User: What surface does this minibinder cover on its target, a reverse transcriptase RNase H-like domain-containing protein from molluscs?

Target: MTRKGTPNKLLWSESAEKSFMSLRKALTKFPILKLPNLKEPFVLQTDASDRGIGAVLLQDDHGKKLPVAYASRKLKGAECAYATVEKECLAIVWAIQKFRRYLYGTEFIIETDHKPLMYLNRSKLTSSRLMRWALLLQPYRFRIVAIKGRDNVGADYLSRI

Starting binder: SNIYYRVFSLIRELRRMAIKGKLSIEQLRAIIELLEEKFKEGAVELKKPIRQFKRILKRKEAQ

Folding the sequences together gives this model.
Amino acid sequence: MTRKGTPNKLLWSESAEKSFMSLRKALTKFPILKLPNLKEPFVLQTDASDRGIGAVLLQDDHGKKLPVAYASRKLKGAECAYATVEKECLAIVWAIQKFRRYLYGTEFIIETDHKPLMYLNRSKLTSSRLMRWALLLQPYRFRIVAIKGRDNVGADYLSRI
Amino acid sequence: SNIYYRVFSLIRELRRMAIKGKLSIEQLRAIIELLEEKFKEGAVELKKPIRQFKRILKRKEAQ
Repeated sequence: MTRKGTPNKLLWSESAEKSFMSLRKALTKFPILKLPNLKEPFVLQTDASDRGIGAVLLQDDHGKKLPVAYASRKLKGAECAYATVEKECLAIVWAIQKFRRYLYGTEFIIETDHKPLMYLNRSKLTSSRLMRWALLLQPYRFRIVAIKGRDNVGADYLSRI
Repeated sequence: SNIYYRVFSLIRELRRMAIKGKLSIEQLRAIIELLEEKFKEGAVELKKPIRQFKRILKRKEAQ
């Protein structure tokens, strides 16, 4: 690859050139995802929006939580009409299943910015859908911790794409 | 926007162009070099895209 300022006649279409230059710029910001250490605890951050659900799987690395994996999907069908608390619970249920190979058999922390989910630790279930989801979570050992929205930006972003 | 999602979306778009034969050998090499630089820094999830572009390059070079 020649430096800027030499004749470089790579015949990029306008579309291909835009994509290549955008990729070059985006790669300067691309994080190095941490390799998972199955002997260390995971943190699972989740969030939901009107359109989707998102999750970030993290681990501590020298005192800093680093991403190990990301996941997202759009809400579908009846899910779009679920109550806010049900969308947040769906995000948790889905994310645990998505990352089950990391989470099954170990204790982990779920971080979310939605307060009503903390009631699951008190065994008060308000809907049959939430009850069914609680049963799906039975094989897993976790705690749910509320965090501020600014500390959940990755999962929030993923829920909105 | 999420940088991880953006990077893979851009890779997918360039791969689509490559499959359609719209990229030259030199353009394919430029893409591979760009991805390999980041892979060497530790972005191990770029290994598959690099392999995919190298496969396309090899087929184009054999023509």

Reply: It covers a largely hydrophobic strip along a target helix and the following loop, from W12 through F20, L23 and L27 to F30, and reaches Y70 and Y157. All structures and outcomes here are a model's predictions, plausible but untested by experiment.

User: Each round mutates the parent, the best binder so far. Assess whether F8->Y/L14->K/Q27->E damages binding.

Reply: It does; predicted binding suffers, and the parent stays. In the parent, first-helix F8 and L14 touch target F30 and S19, while second-helix Q27 hydrogen-bonds to target L11's backbone. The variant has no reliable pose. New charges beside a greasy surface may be responsible.

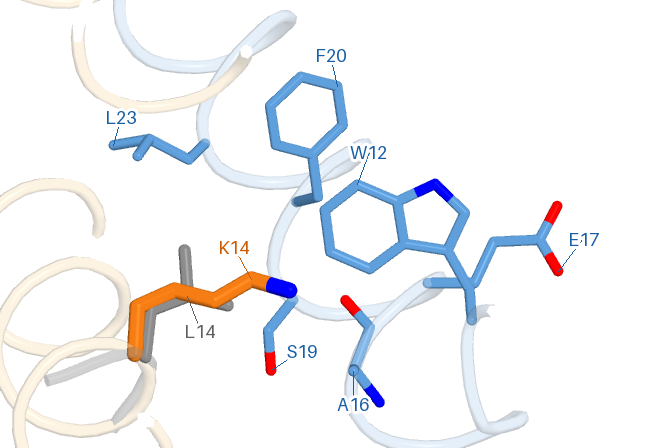
L14->K near target S19, F20 and L23, with the old side chain gray, the new orange and the target blue. In every panel, a dashed line is a polar contact in that particular model; some don't hold up in repeat predictions, and the text doesn't count them.

User: What happens to binding with Q27->L/E45->L?

Reply: It likely rises sharply, and this becomes the parent. The pose shifts. Binder L27 trades glutamine's hydrogen bond and target W12 contact for target A16 and F20. In the third helix, L45 keeps target F30 and exchanges L33 for Y70 and L158. Binder Y4 gains a hydrogen bond to target Y70. Both leucines plausibly suit these hydrophobic patches.

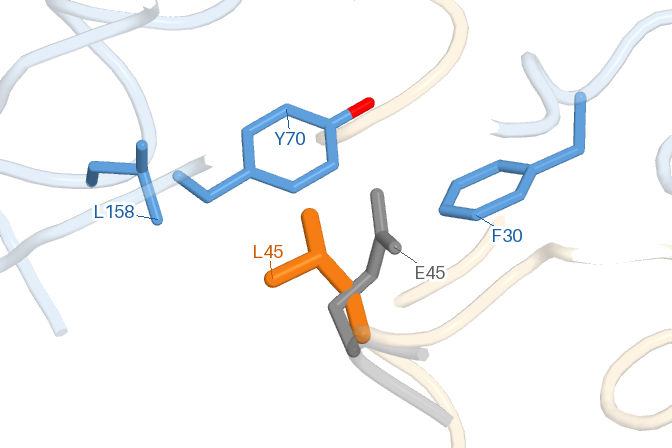
E45->L with target F30, Y70 and L158.

User: Would you expect N2->F/K22->F to loosen the hold?

Reply: Yes, the modelled hold loosens. These loop positions still touch target V153 and W12, respectively, so the rings find no new partners. Meanwhile, binder I3 loses target P31 and L45 loses target F30.

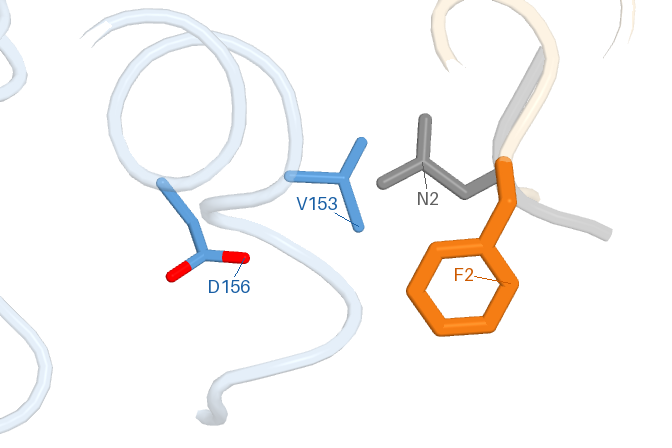
N2->F with target V153 and D156.

User: Does V7->M/G42->V bind more tightly than the parent?

Reply: No, far less tightly by prediction, with no dependable pose. Binder V7 fits against target A26, L27 and F30, and loop residue G42 forms a backbone hydrogen bond with target L33. Either spot may lack room for more bulk.

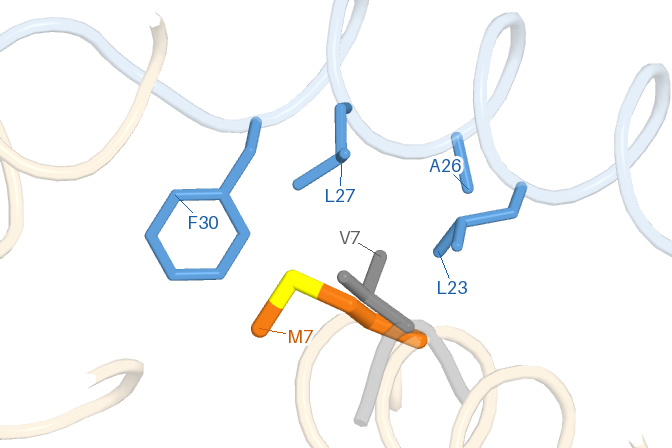
V7->M with target L23, A26, L27 and F30.

User: Assess whether Y4->S/G42->E damages binding.

Reply: It does; predicted binding suffers badly, and the placement becomes uncertain. The parent's Y4 spans target F30, P31, Y70, V153, G154 and Y157, which serine is too small to do. Glutamate may also disturb the glycine's backbone pairing.

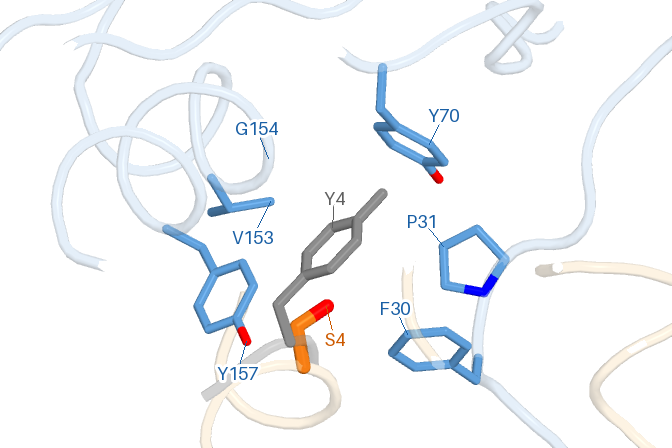
Y4->S with target F30, P31, Y70 and Y157.

User: What happens with V7->N/F8->W/K38->F?

Reply: Binding likely drops steeply, and no convincing pose emerges. Asparagine puts polarity in a hydrophobic spot, tryptophan enlarges a ring lying against target F30 and Y157, and phenylalanine cannot reproduce binder K38's hydrogen bond to target L27's backbone. Any could contribute.

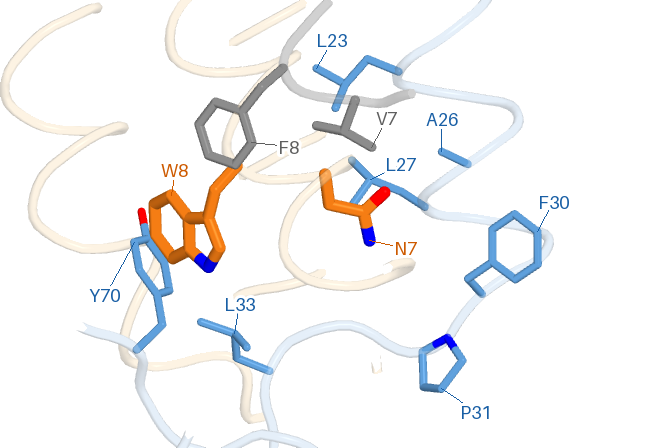
V7->N/F8->W with target L27, F30 and Y70.

User: Would you expect E13->H/K22->F/G42->Y to loosen the hold?

Reply: Yes, greatly, in the prediction. Binder position 13 still only grazes the target, and 22 stays on target W12. Binder Y42 adds contacts around target F30 to L33 and Y70, but Y4 loses target P31 and Y157. The new contacts may come at the expense of better ones.

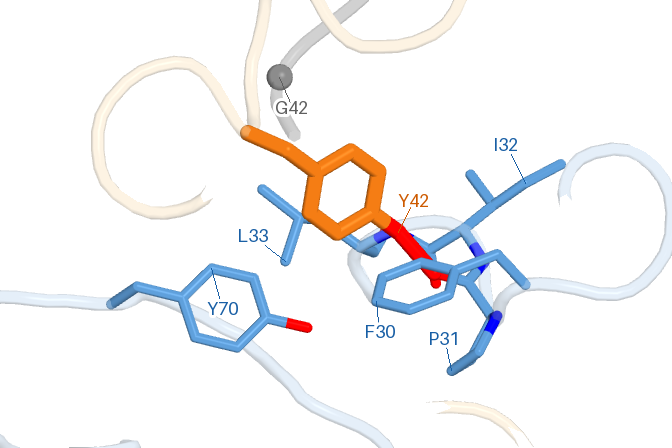
G42->Y with target F30, I32, L33 and Y70.

User: Does Y4->L/I31->W/L46->W bind more tightly?

Reply: No, it is predicted to be much weaker, without a trustworthy pose. Leucine lacks the ring and hydroxyl that binder Y4 offers target Y70. The tryptophans may crowd target F20 and F30, which binder I31 and L46 respectively touch.

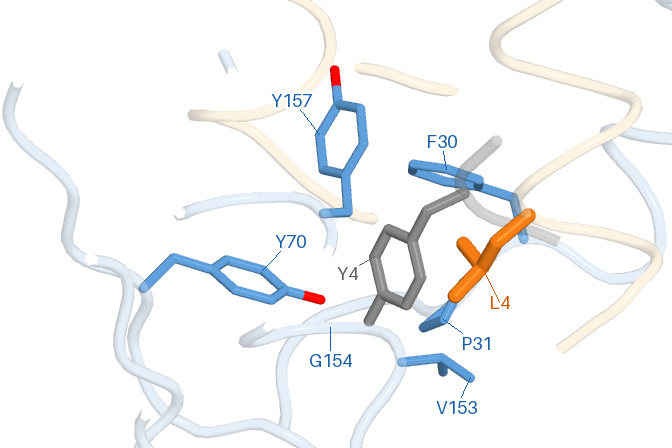
Y4->L with target F30, Y70 and V153.

User: Assess whether Y5->M/L14->S/A43->K damages binding.

Reply: It does, severely, in the model, leaving no settled pose. Methionine forfeits binder Y5's hydrogen bonds to target D156 and R160, serine removes leucine's bulk against target S19 and L23, and lysine brings charge beside target F30. Their effects cannot be separated.

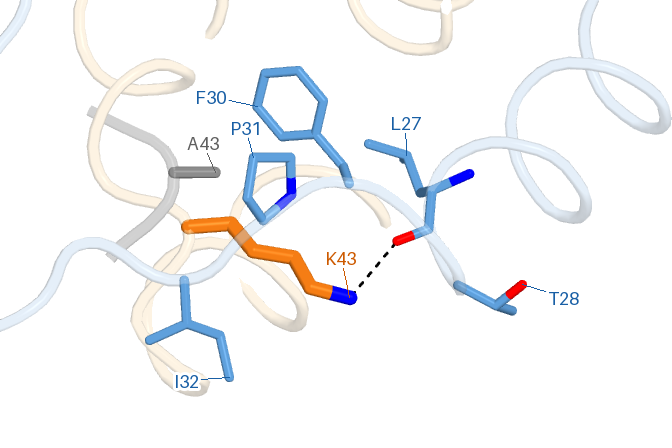
A43->K with target F30, P31 and I32.

User: What happens with R15->Y/L45->E?

Reply: Binding likely goes down. Binder position 15 has no lasting contact either way. The restored glutamate keeps target F30 but loses Y70 and L158, and binder Y4's hydrogen bond to Y70 disappears. This suggests that leucine at 45 helps seat the binder.

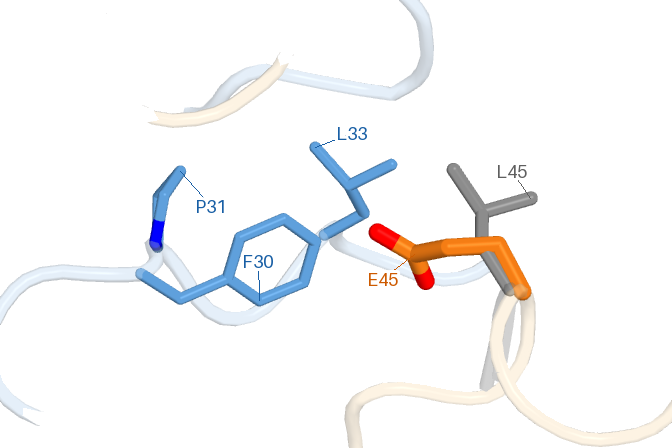
L45->E with target F30, P31 and L33.

User: Would you expect I3->E/L34->F to loosen the hold?

Reply: Yes, the computed hold is far looser and the pose unresolved. Binder I3 rests on target A26, K29, F30 and P31, a mostly nonpolar setting for glutamate. Binder L34 meets target F20, L23, R24 and L27, where a ring may not fit.

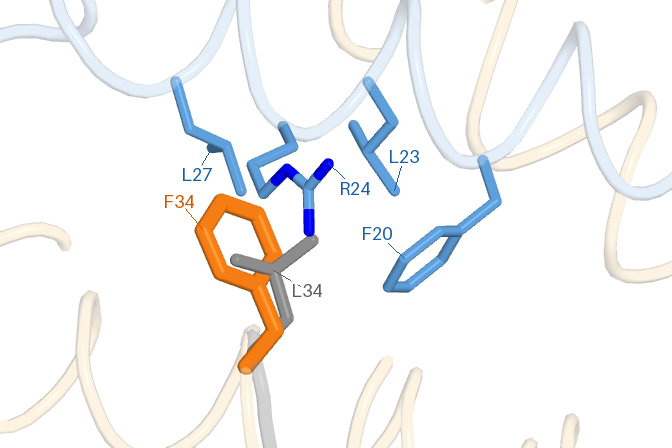
L34->F with target F20, L23, R24 and L27.

User: Does I3->L/M17->A bind more tightly?

Reply: No, much less tightly, the model predicts. Binder L3 retains only target K29, and A17 falls short of target W12, S15 and A16, which methionine reaches. Both ends of the first helix lose packing, so shape and length appear to matter.

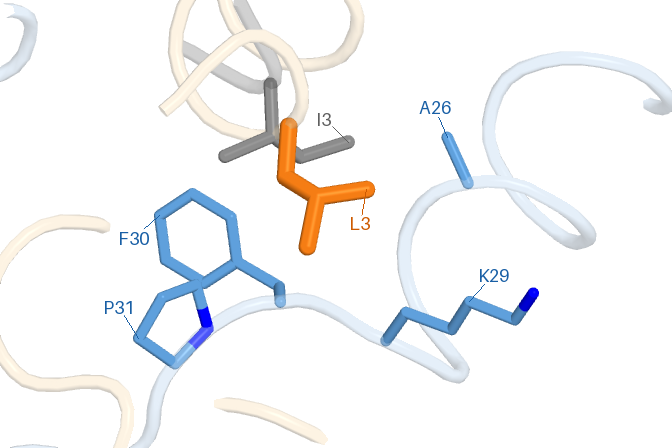
I3->L with target A26, K29, F30 and P31.

User: Assess whether E33->S/L34->V damages binding.

Reply: It doesn't; predicted binding improves, giving a new parent. Binder position 33 has no stable contact before or after. Binder V34 keeps target F20, R24 and L27 but releases L23. Binder L35 gains target L27 and K38 gains F30, although Y5 loses its bond to target D156. A smaller residue may let the second helix settle closer.

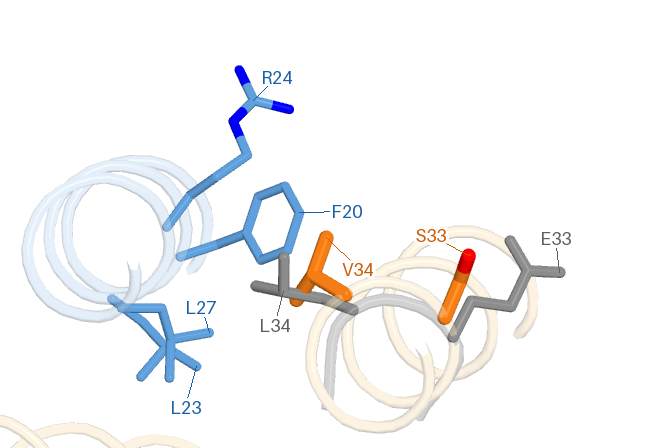
E33->S/L34->V with target F20, L23, R24 and L27.

User: What happens with L10->V/A30->S/V34->A?

Reply: Binding likely goes up, and these mutations carry forward. Binder V10 keeps target L23 but leaves S22, S30 stays on target F20, and A34 keeps only F20. Binder L35 now reaches target L23. Trimming may again improve the fit, though no mutation can be credited alone.

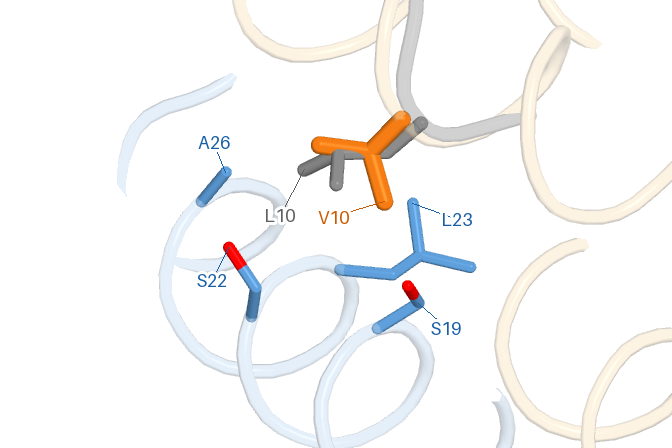
L10->V with target S19, S22, L23 and A26.

User: Would you expect F8->V/K20->V to loosen the hold?

Reply: Yes, it is expected to loosen considerably. Binder V8 loses target F30 and merely brushes Y157, while I3 loses F30 and Y4 loses packing against target Y70. Binder position 20 makes no consistent contact either way, so the missing ring is the likelier cause.

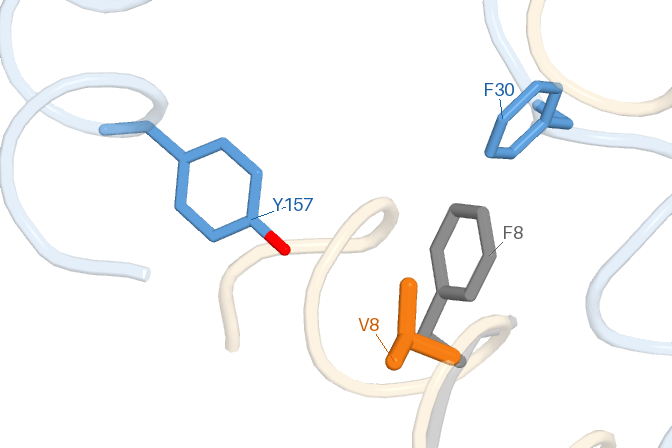
F8->V with target F30 and Y157.

User: Does A34->N/K38->A bind more tightly?

Reply: No, predicted binding is far weaker, with no credible pose. Asparagine puts a larger, polar group beside target F20. Alanine removes the lysine chain that lies on target L27 and F30 and hydrogen-bonds to L27's backbone. The parent stays.

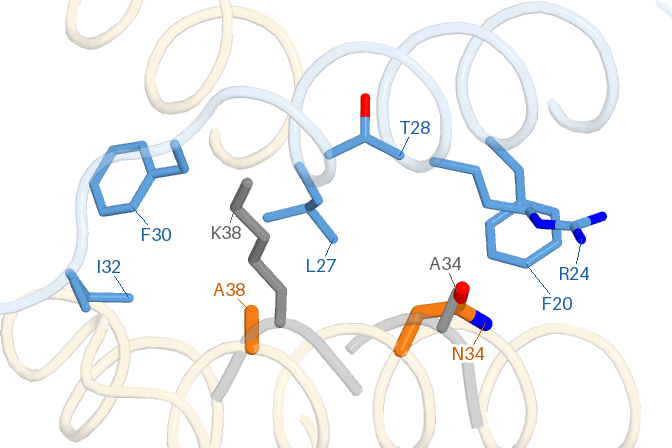
A34->N/K38->A with target F20, L27 and F30.

User: Which design comes out best, and what does this target want?

Reply: The best carries L10->V/Q27->L/A30->S/E33->S/L34->A/E45->L. It is predicted to bind far better than the start, with a confidently modelled interface.

Final binder: SNIYYRVFSVIRELRRMAIKGKLSIELLRSIISALEEKFKEGAVLLKKPIRQFKRILKRKEAQ

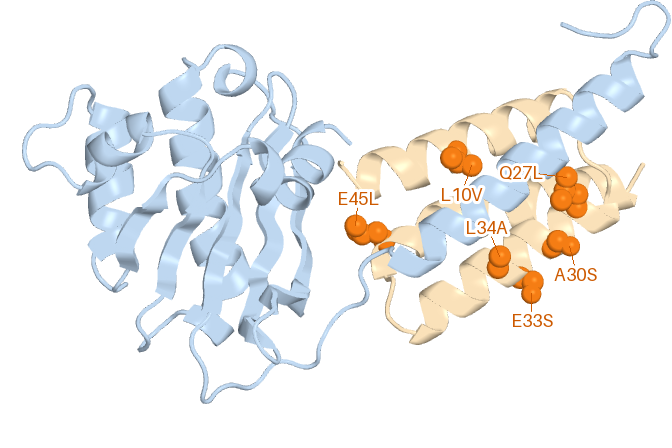
The final complex, with the target pale blue, the binder pale orange and the changed side chains as orange spheres.

Because the mutations come in groups, each position's preference is an inference. The predictions favor hydrophobic cover around target F30, Y70 and Y157, supplied by binder I3, V7, L45 and the rings of Y4 and F8. Along the target helix, they favor nonpolar binder L14, M17, L27, I31 and L35, with compact residues at 10, 30 and 34. They also favor keeping the hydrogen bonds from binder Y4 to target Y70, and from K38 and G42 to the target's backbone.

The predictions argue against new charges on the hydrophobic face, shrinking binder Y4 or F8, placing a bulky or polar residue at 34, and giving G42 a side chain.